Biochemist: The target is the bacterial ATP-dependent Clp protease adapter protein ClpS.

Its sequence is: MPNHRLSSTDVRPAEVVDSGTDVAPDTDRPWIVLVWNDPINLMSYVTLVLQKLFGYSLEKATELMLDVHNKGRAVVSSGTREHAEFDVYRLHEHGLWATMQREDT

The starting nanobody is: QVQLQESGGGLVQSGGSLRLSCAASRNLSGIISMGWYRQAPGNQRELVASINRRGFTLYVDSVKGRFTISRDIAENTVYLQMNSLNPEDTAVYYCKGVENVYFQFIDYWGKGTQVTVSS

Backbone model:
């Protein structure tokens, strides 16, 4: 049986939720936070930052770091727009290249 | 260890400009990011702008296009140019630095500088 390659999460530019609403419509598609490959950062450094900021195990943080290293990017968190913004800010403060966008569905 | 000192705050009319400076007590090469935060009365301290050691900048939406963060490595100084100020920008502005020392992440905060925008 031939292996089918799972579709990649190739996310388009983030869609901004309409401003001025009292309730953000985040129930259908969460915001995802991406960390991008940046050669200035050591692999062990990226792993450490992911453990510190997200509480990941060494094994999970290593898996995500390897995705950044080998695939150019990894999804490191997801949630409401506000949570994703906070995560992007924290990653940036720790010298990582991070962005956010709506999840593909 | 690093000491951060803000300057350039004050009173300004709506639509005016200010330039904040944050001087570090030693070179910025050990600092992985520098940023500006602000706190208005009754609110949490919130990020305004940040620049990391790669030179990437990040701004919150409310200041994009009006504020510019920059740094001068030779002078160990980070700047926040604030244009088109409005009364909602009134806050104490804090400089923050993050240092990686042997995989220990240390936060440094300045004492803050008041910015007041009158209508």
């Amino acid at each position: 049986m031939p292996n089918h390659r799972l579709s990649s999460t190739d996310v388009r530019p983030a869609e901004v939720v309409d401003s001025g609403t009292d309730v953000a419509p985040d129930t259908d598609r969460p915001w995802i936070v991406l960390v991008w490959n940046d050669p200035i950062n050591l692999m062990s450094y990226v792993t450490l930052v992911l453990q510190k900021l997200f509480g990941y195990s060494l094994e999970k943080a290593t898996e995500l770091m390897l995705d950044v290293h080998n695939k150019g990017r990894a999804v490191v968190s997801s949630g409401t727009r506000e949570h994703a913004e906070f995560d992007v800010y924290r990653l940036h403060e720790h010298g990582l290249w991070a962005t956010m966008q709506r999840e593909d569905t | 260890q690093v000491q951060l000192q803000e300057s350039g705050g004050g009173l300004v009319q709506s639509g005016g400009s200010l330039r904040l400076s944050c001087a570090a007590s030693r070179n910025l090469s050990g600092i992985i990011s520098m940023g500006w935060y602000r706190q208005a009365p009754g609110n949490q301290r919130e990020l305004v702008a940040s620049i990391n050691r790669r030179g990437f900048t990040l701004y919150v939406d409310s200041v994009k296009g009006r504020f510019t963060i920059s740094r001068d490595i030779a002078e160990n100084t980070v700047y926040l140019q604030m244009n088109s100020l409005n009364p909602e920008d009134t806050a104490v502005y804090y400089c923050k630095g993050v240092e990686n020392v042997y995989f220990q992440f240390i936060d440094y905060w300045g004492k803050g500088t008041q910015v007041t925008v009158s209508s």

Structural biologist: All the structures and binding effects we discuss are computed predictions, not measurements.

Biochemist: Numbering sequentially along each chain, the first round makes the binder replacements I32G+L58V+F105L, one in each binding loop, CDR1 to CDR3. What happens?

Structural biologist: The starting nanobody has no reliable placement on ClpS, so the old residues have no assignable contacts. The combination is predicted to be harmful, and the start remains the incumbent. All three side chains shrink, but with the variant also unplaced, contacts cannot explain the result.

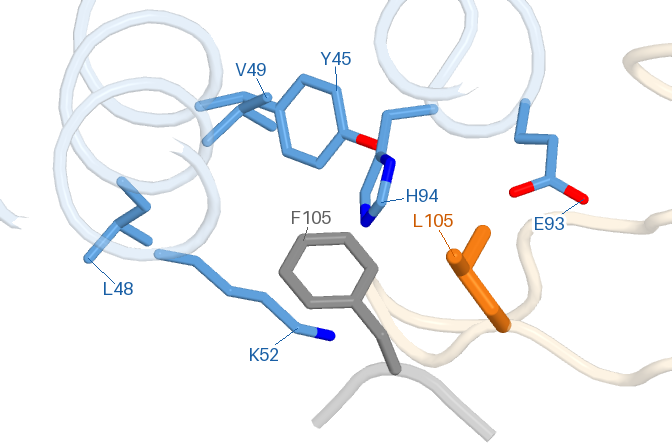
F105L near target Tyr45, Leu48, Val49, Lys52, Glu93 and His94, with the old side chain gray, the new one orange and target residues blue. Throughout, dashed lines are the polar contacts of just the one model drawn; the text goes by what most predictions agree on, which may be fewer bonds.

Biochemist: What about S50N+F103Y?

Structural biologist: Binder Ser50 in CDR2 and Phe103 in CDR3 likewise have no known partners. The pair is predicted to be harmless but brings no gain, so it is not kept. The binding geometry stays uncertain.

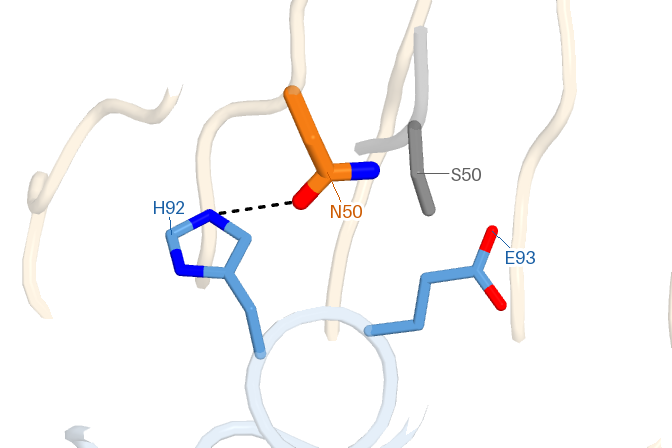
S50N beside target His92 and Glu93.

Biochemist: And N100F, in CDR3?

Structural biologist: Binder Asn100 has no contacts I can trust. This replacement is predicted to stabilize the complex and gives us a new incumbent. The nanobody now takes a defined position, with Phe100 against Tyr45 and Leu48 on a target helix. An aromatic ring probably suits that hydrophobic patch better than a small polar amide.

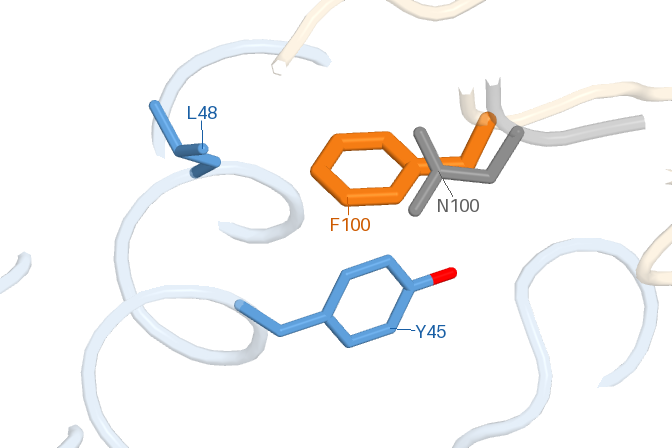
N100F beside target Tyr45 and Leu48.

Biochemist: How does V101L fare next door?

Structural biologist: Binder Val101 makes no lasting contact with ClpS. The swap is predicted to be neutral, and valine stays. Leucine finds no steady partner either, which may be why its extra carbon matters so little.

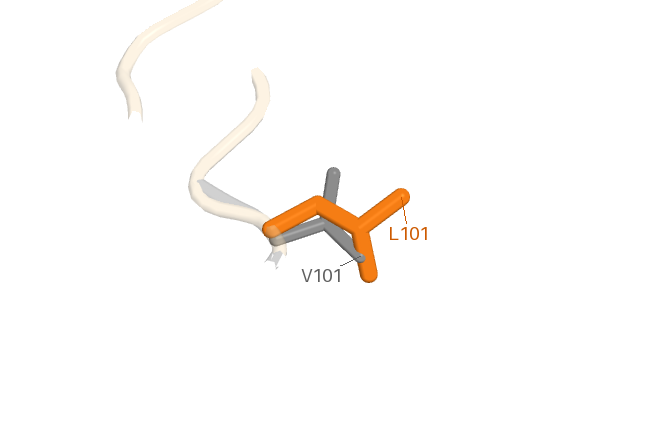
V101L, with the old binder overlaid on the new pose and no target residue close enough to draw.

Biochemist: Next is L58I+F105Y. What do those positions touch?

Structural biologist: Binder Leu58 rests on target Tyr89 and His92, while binder Phe105 nestles among target Tyr45, Leu48, Val49, Lys52 and His94. The pair is predicted to destabilize the complex severely, and no dependable pose remains. Burying tyrosine's hydroxyl in a largely nonpolar site could be costly, though this round cannot separate the two replacements.

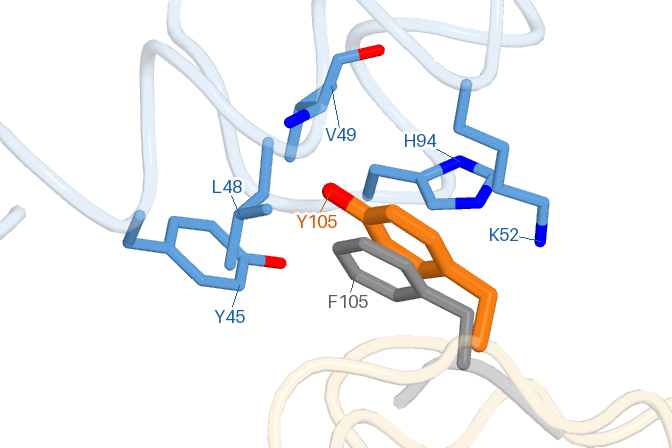
F105Y overlaid on the earlier pose, among target Tyr45, Leu48, Val49, Lys52 and His94.

Biochemist: What does R53F+D107S do?

Structural biologist: In the incumbent, Arg53 of CDR2 hydrogen-bonds to target Asn41, and Asp107 of CDR3 forms a salt bridge with target Lys52. Replacing both is predicted to be harmful. The variant's placement is uncertain, plausibly because phenylalanine cannot supply that hydrogen bond and serine lacks the charge.

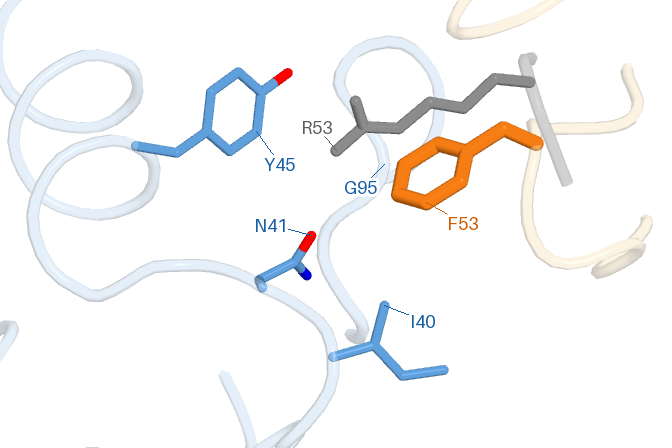
R53F near target Ile40, Asn41, Tyr45 and Gly95.

Biochemist: And S50T+N52Y+R54Q, all in CDR2?

Structural biologist: Binder Ser50 hydrogen-bonds to target His92, which binder Asn52 also touches. Binder Arg54 pairs with the charge of target Asp38 and leans on target Ile40. The trio is predicted to be very harmful, leaving no clear binding mode. Crowding around His92 or losing the salt bridge could be responsible.

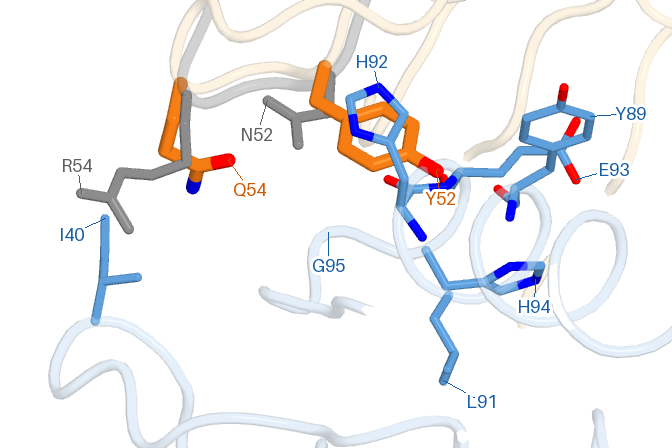
R54Q and N52Y overlaid on the earlier pose, near target Ile40, Tyr89, His92 and Gly95.

Biochemist: What comes of Y59P+F100L?

Structural biologist: Binder Tyr59 in CDR2 has no consistent partner, whereas Phe100 covers target Tyr45 and Leu48. Together the replacements are predicted to destabilize the complex, and the pose becomes unreliable. Proline may distort the binder's backbone, and leucine may cover the patch less well than a ring.

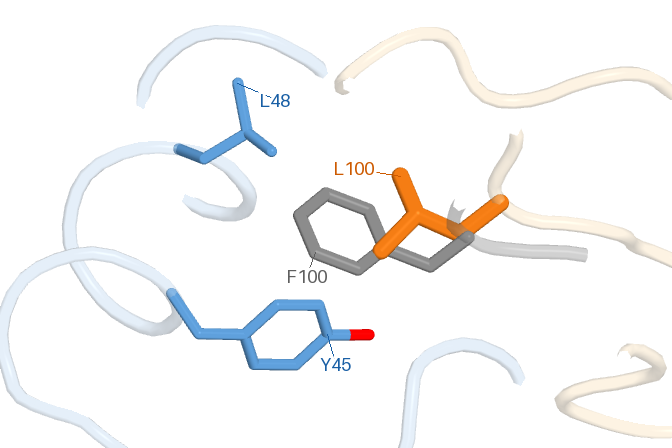
F100L beside target Tyr45 and Leu48.

Biochemist: What is the effect of L58Y+F105M?

Structural biologist: Binder Leu58 lies on target Tyr89 and His92, and binder Phe105 sits among target Tyr45, Leu48, Val49, Lys52 and His94. Changing both is predicted to be severely harmful, and the variant has no convincing placement. Tyrosine may be too bulky at 58, or flexible methionine may fill the site at 105 less well than a flat ring, but neither replacement is isolated.

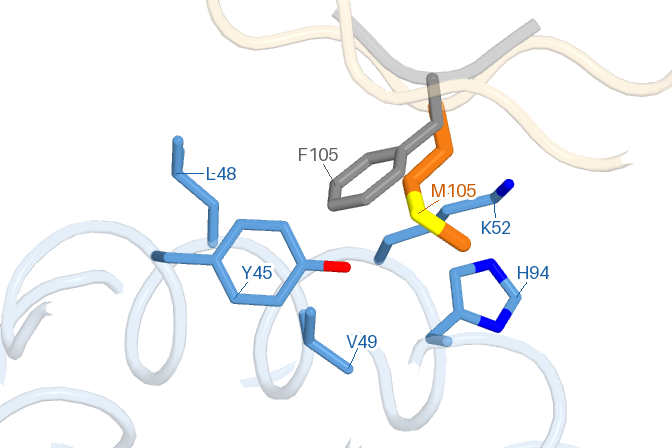
F105M overlaid on the earlier pose, among target Tyr45, Leu48, Val49, Lys52 and His94.

Biochemist: How about I51V?

Structural biologist: Ile51, in CDR2, only grazes target His92. Trimming it is predicted to be harmless, without displacing the incumbent. Valine grazes the same residue, so the missing carbon seems to contribute little.

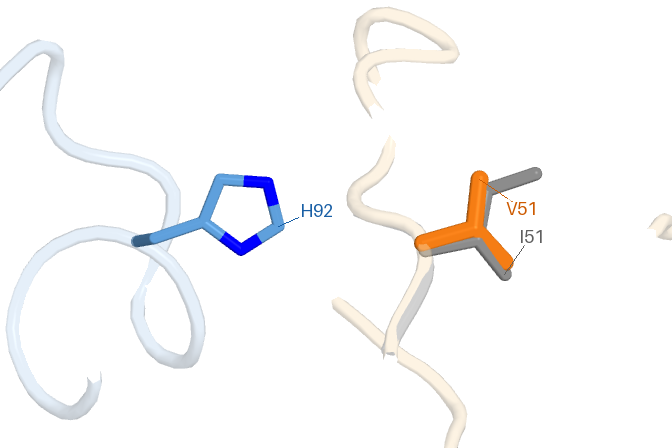
I51V near target His92, with the old binder overlaid on the new pose.

Biochemist: And F100V on its own?

Structural biologist: The binder's Phe100 ring lies against target Tyr45 and Leu48. Valine there is predicted to be harmful, and the nanobody can no longer be placed with confidence. This isolates position 100, suggesting that hydrophobicity is not enough without the ring's reach and breadth.

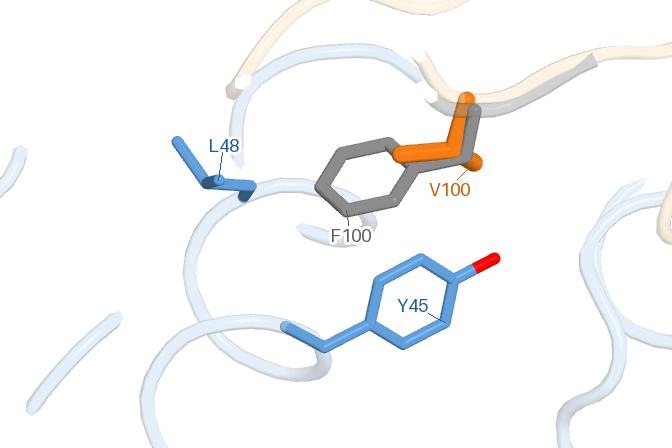
F100V overlaid on the earlier pose, beside target Tyr45 and Leu48.

Biochemist: The next round brings T57I+V98L. What changes?

Structural biologist: Thr57 in CDR2 brushes target His92, and Val98 in CDR3 sits against target Glu93 and His94. The pair is predicted to be helpful, and both are carried forward. Ile57 still only brushes His92, while Leu98 rests on His94. The contacts offer no clear explanation, and neither replacement can be credited alone.

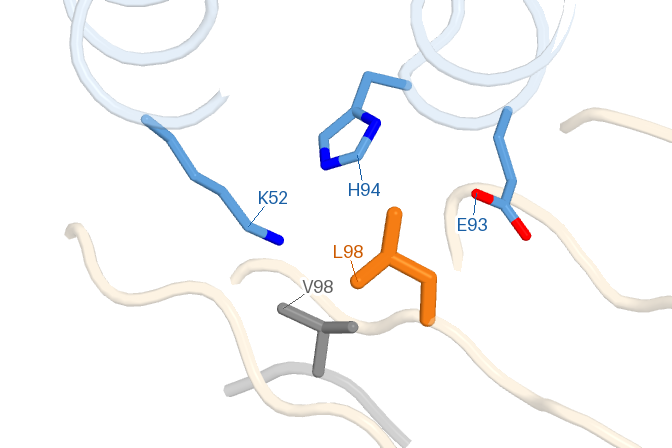
V98L near target Lys52, Glu93 and His94.

Biochemist: What about S33N+R54I+L58H?

Structural biologist: Ser33 in CDR1 hydrogen-bonds to the backbone of target Glu93. Binder Arg54 meets target Asp38 and Ile40, and binder Leu58 meets target Tyr89 and His92. This set is predicted to destabilize the complex. Asn33 still touches Glu93 but loses the bond, Ile54 trades the salt bridge for contact with target Trp97, and His58 adds target Val88 and a hydrogen bond to His92.

Elsewhere in the binder, Tyr37 switches its hydrogen bond from target Glu93 to Tyr89, Ser50 loses its bond to His92, and Val60 leaves Tyr89. The disrupted polar network may outweigh the gains.

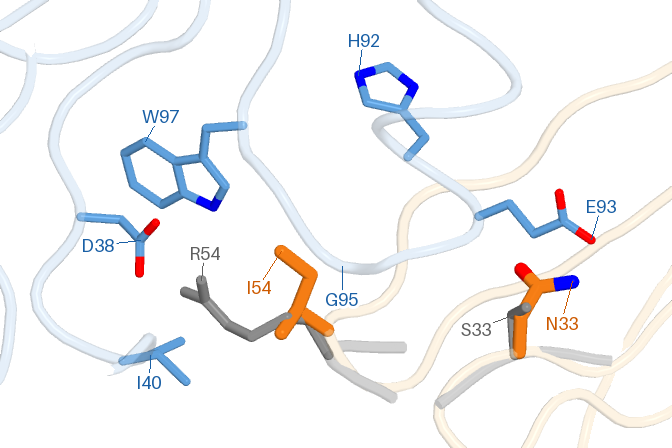
R54I and S33N near target Asp38, Ile40, His92, Glu93 and Trp97.

Biochemist: And F56V+K96N?

Structural biologist: Phe56 in CDR2 hydrogen-bonds through its backbone to target His92, and Lys96 in CDR3 forms a salt bridge with target Glu93. The double replacement is predicted to be harmful. Val56 lies against His92, but Asn96 has no stable partner. The lost charge pairing is a likely cause, though removing the ring may contribute.

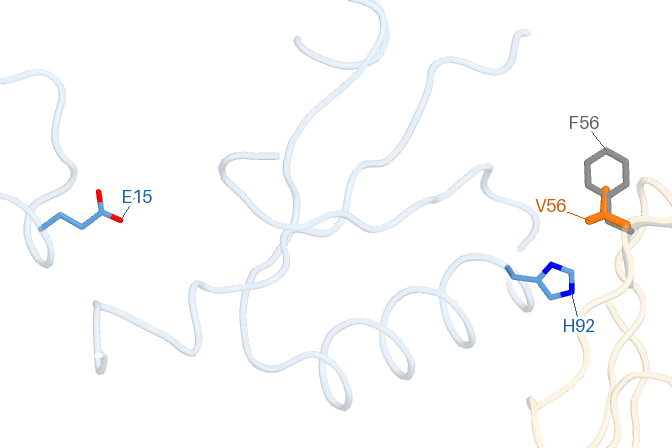
F56V near target Glu15 and His92.

Biochemist: How does F105H fare?

Structural biologist: In this incumbent, Phe105 contacts target Tyr45, Val49, Lys52 and His94. Histidine is predicted to destabilize the complex greatly, leaving no trustworthy pose. Its smaller, more polar ring is probably a poor match for that hydrophobic site.

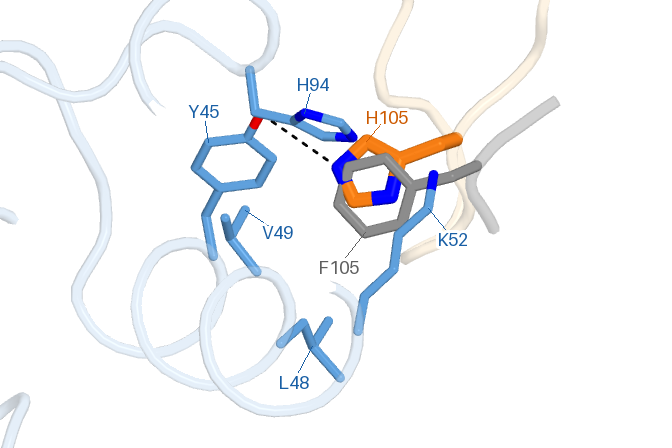
F105H among target Tyr45, Leu48, Val49, Lys52 and His94.

Biochemist: What happens with I32L+R54L+L58I?

Structural biologist: Binder Ile32 touches target His94, Arg54 has its salt bridge to target Asp38 and contact with Ile40, and Leu58 rests on target Tyr89 and His92. The combination is predicted to stabilize the complex greatly and becomes the incumbent. Leu32 now reaches target Tyr45 as well, Leu54 spreads across target Asp38, Ile40, Gly95, Leu96 and Trp97, and Ile58 keeps the same partners.

Binder Asn52 gains contact with target Gly95 and a hydrogen bond to the Leu96 backbone. Binder Ser50 adds a backbone hydrogen bond to target His92, while Phe105 loses target Val49. Broader nonpolar packing on the target's loops plausibly outweighs the salt bridge, though no replacement is isolated. Since L58I is accommodated here, F105Y looks the likelier culprit in their earlier pairing.

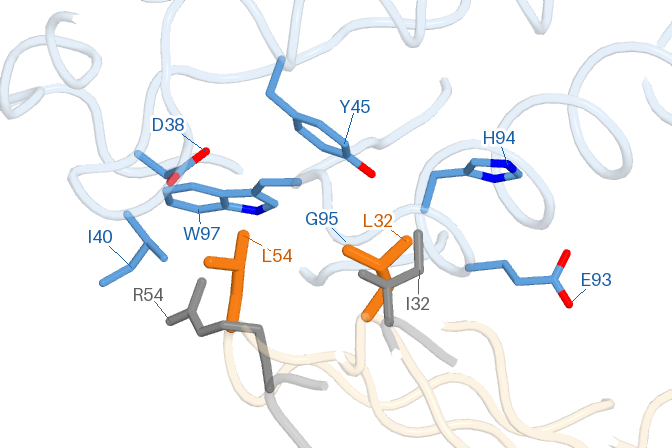
R54L and I32L near target Asp38, Ile40, Tyr45, His94, Gly95 and Trp97.

Biochemist: And F105W?

Structural biologist: Binder Phe105 now touches target Tyr45, Leu48, Lys52 and His94. Tryptophan is predicted to be harmless but no better, so phenylalanine stays. Trp105 keeps those partners, adds target Val49 and hydrogen-bonds to Tyr45. The cost of fitting a larger ring may offset the additions.

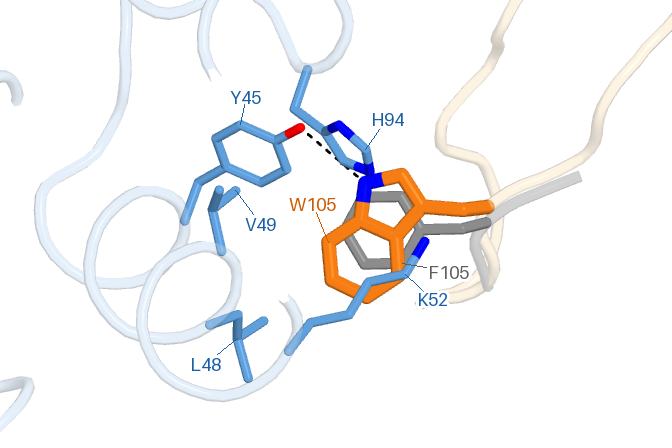
F105W among target Tyr45, Leu48, Val49, Lys52 and His94.

Biochemist: Which design is best overall?

Structural biologist: The one carrying I32L+R54L+T57I+L58I+V98L+N100F. It has a confidently modelled interface and is predicted to form a far more stable complex than the start.

Its sequence is: QVQLQESGGGLVQSGGSLRLSCAASRNLSGILSMGWYRQAPGNQRELVASINRLGFIIYVDSVKGRFTISRDIAENTVYLQMNSLNPEDTAVYYCKGLEFVYFQFIDYWGKGTQVTVSS

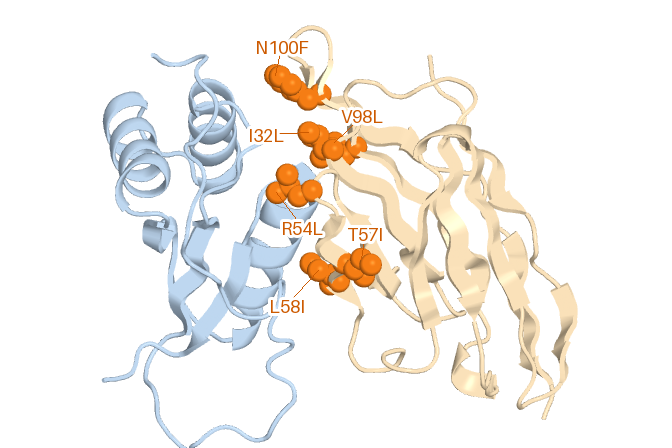
The whole final complex, with the target pale blue, the binder pale orange and side chains that differ from the start as orange spheres.

Biochemist: So what does ClpS want from a binder?

Structural biologist: The predictions favor aromatic rings against the target's Tyr45 and Leu48 patch: phenylalanine at binder position 100, and phenylalanine or tryptophan at 105. They also favor aliphatic binder side chains, with Leu32 and Leu98 at target His94, Leu54 between target Ile40 and Trp97, and Ile58 at target Tyr89, although these arrive only in combinations.

Around target His92 and Glu93, they favor retaining the binder's small hydrogen-bonding Ser33, Ser50 and Asn52, and its positive Lys96. They argue against shrinking binder position 100 or putting histidine at 105 and, less certainly, against tyrosine or non-aromatic residues at 105 and extra bulk in that polar network.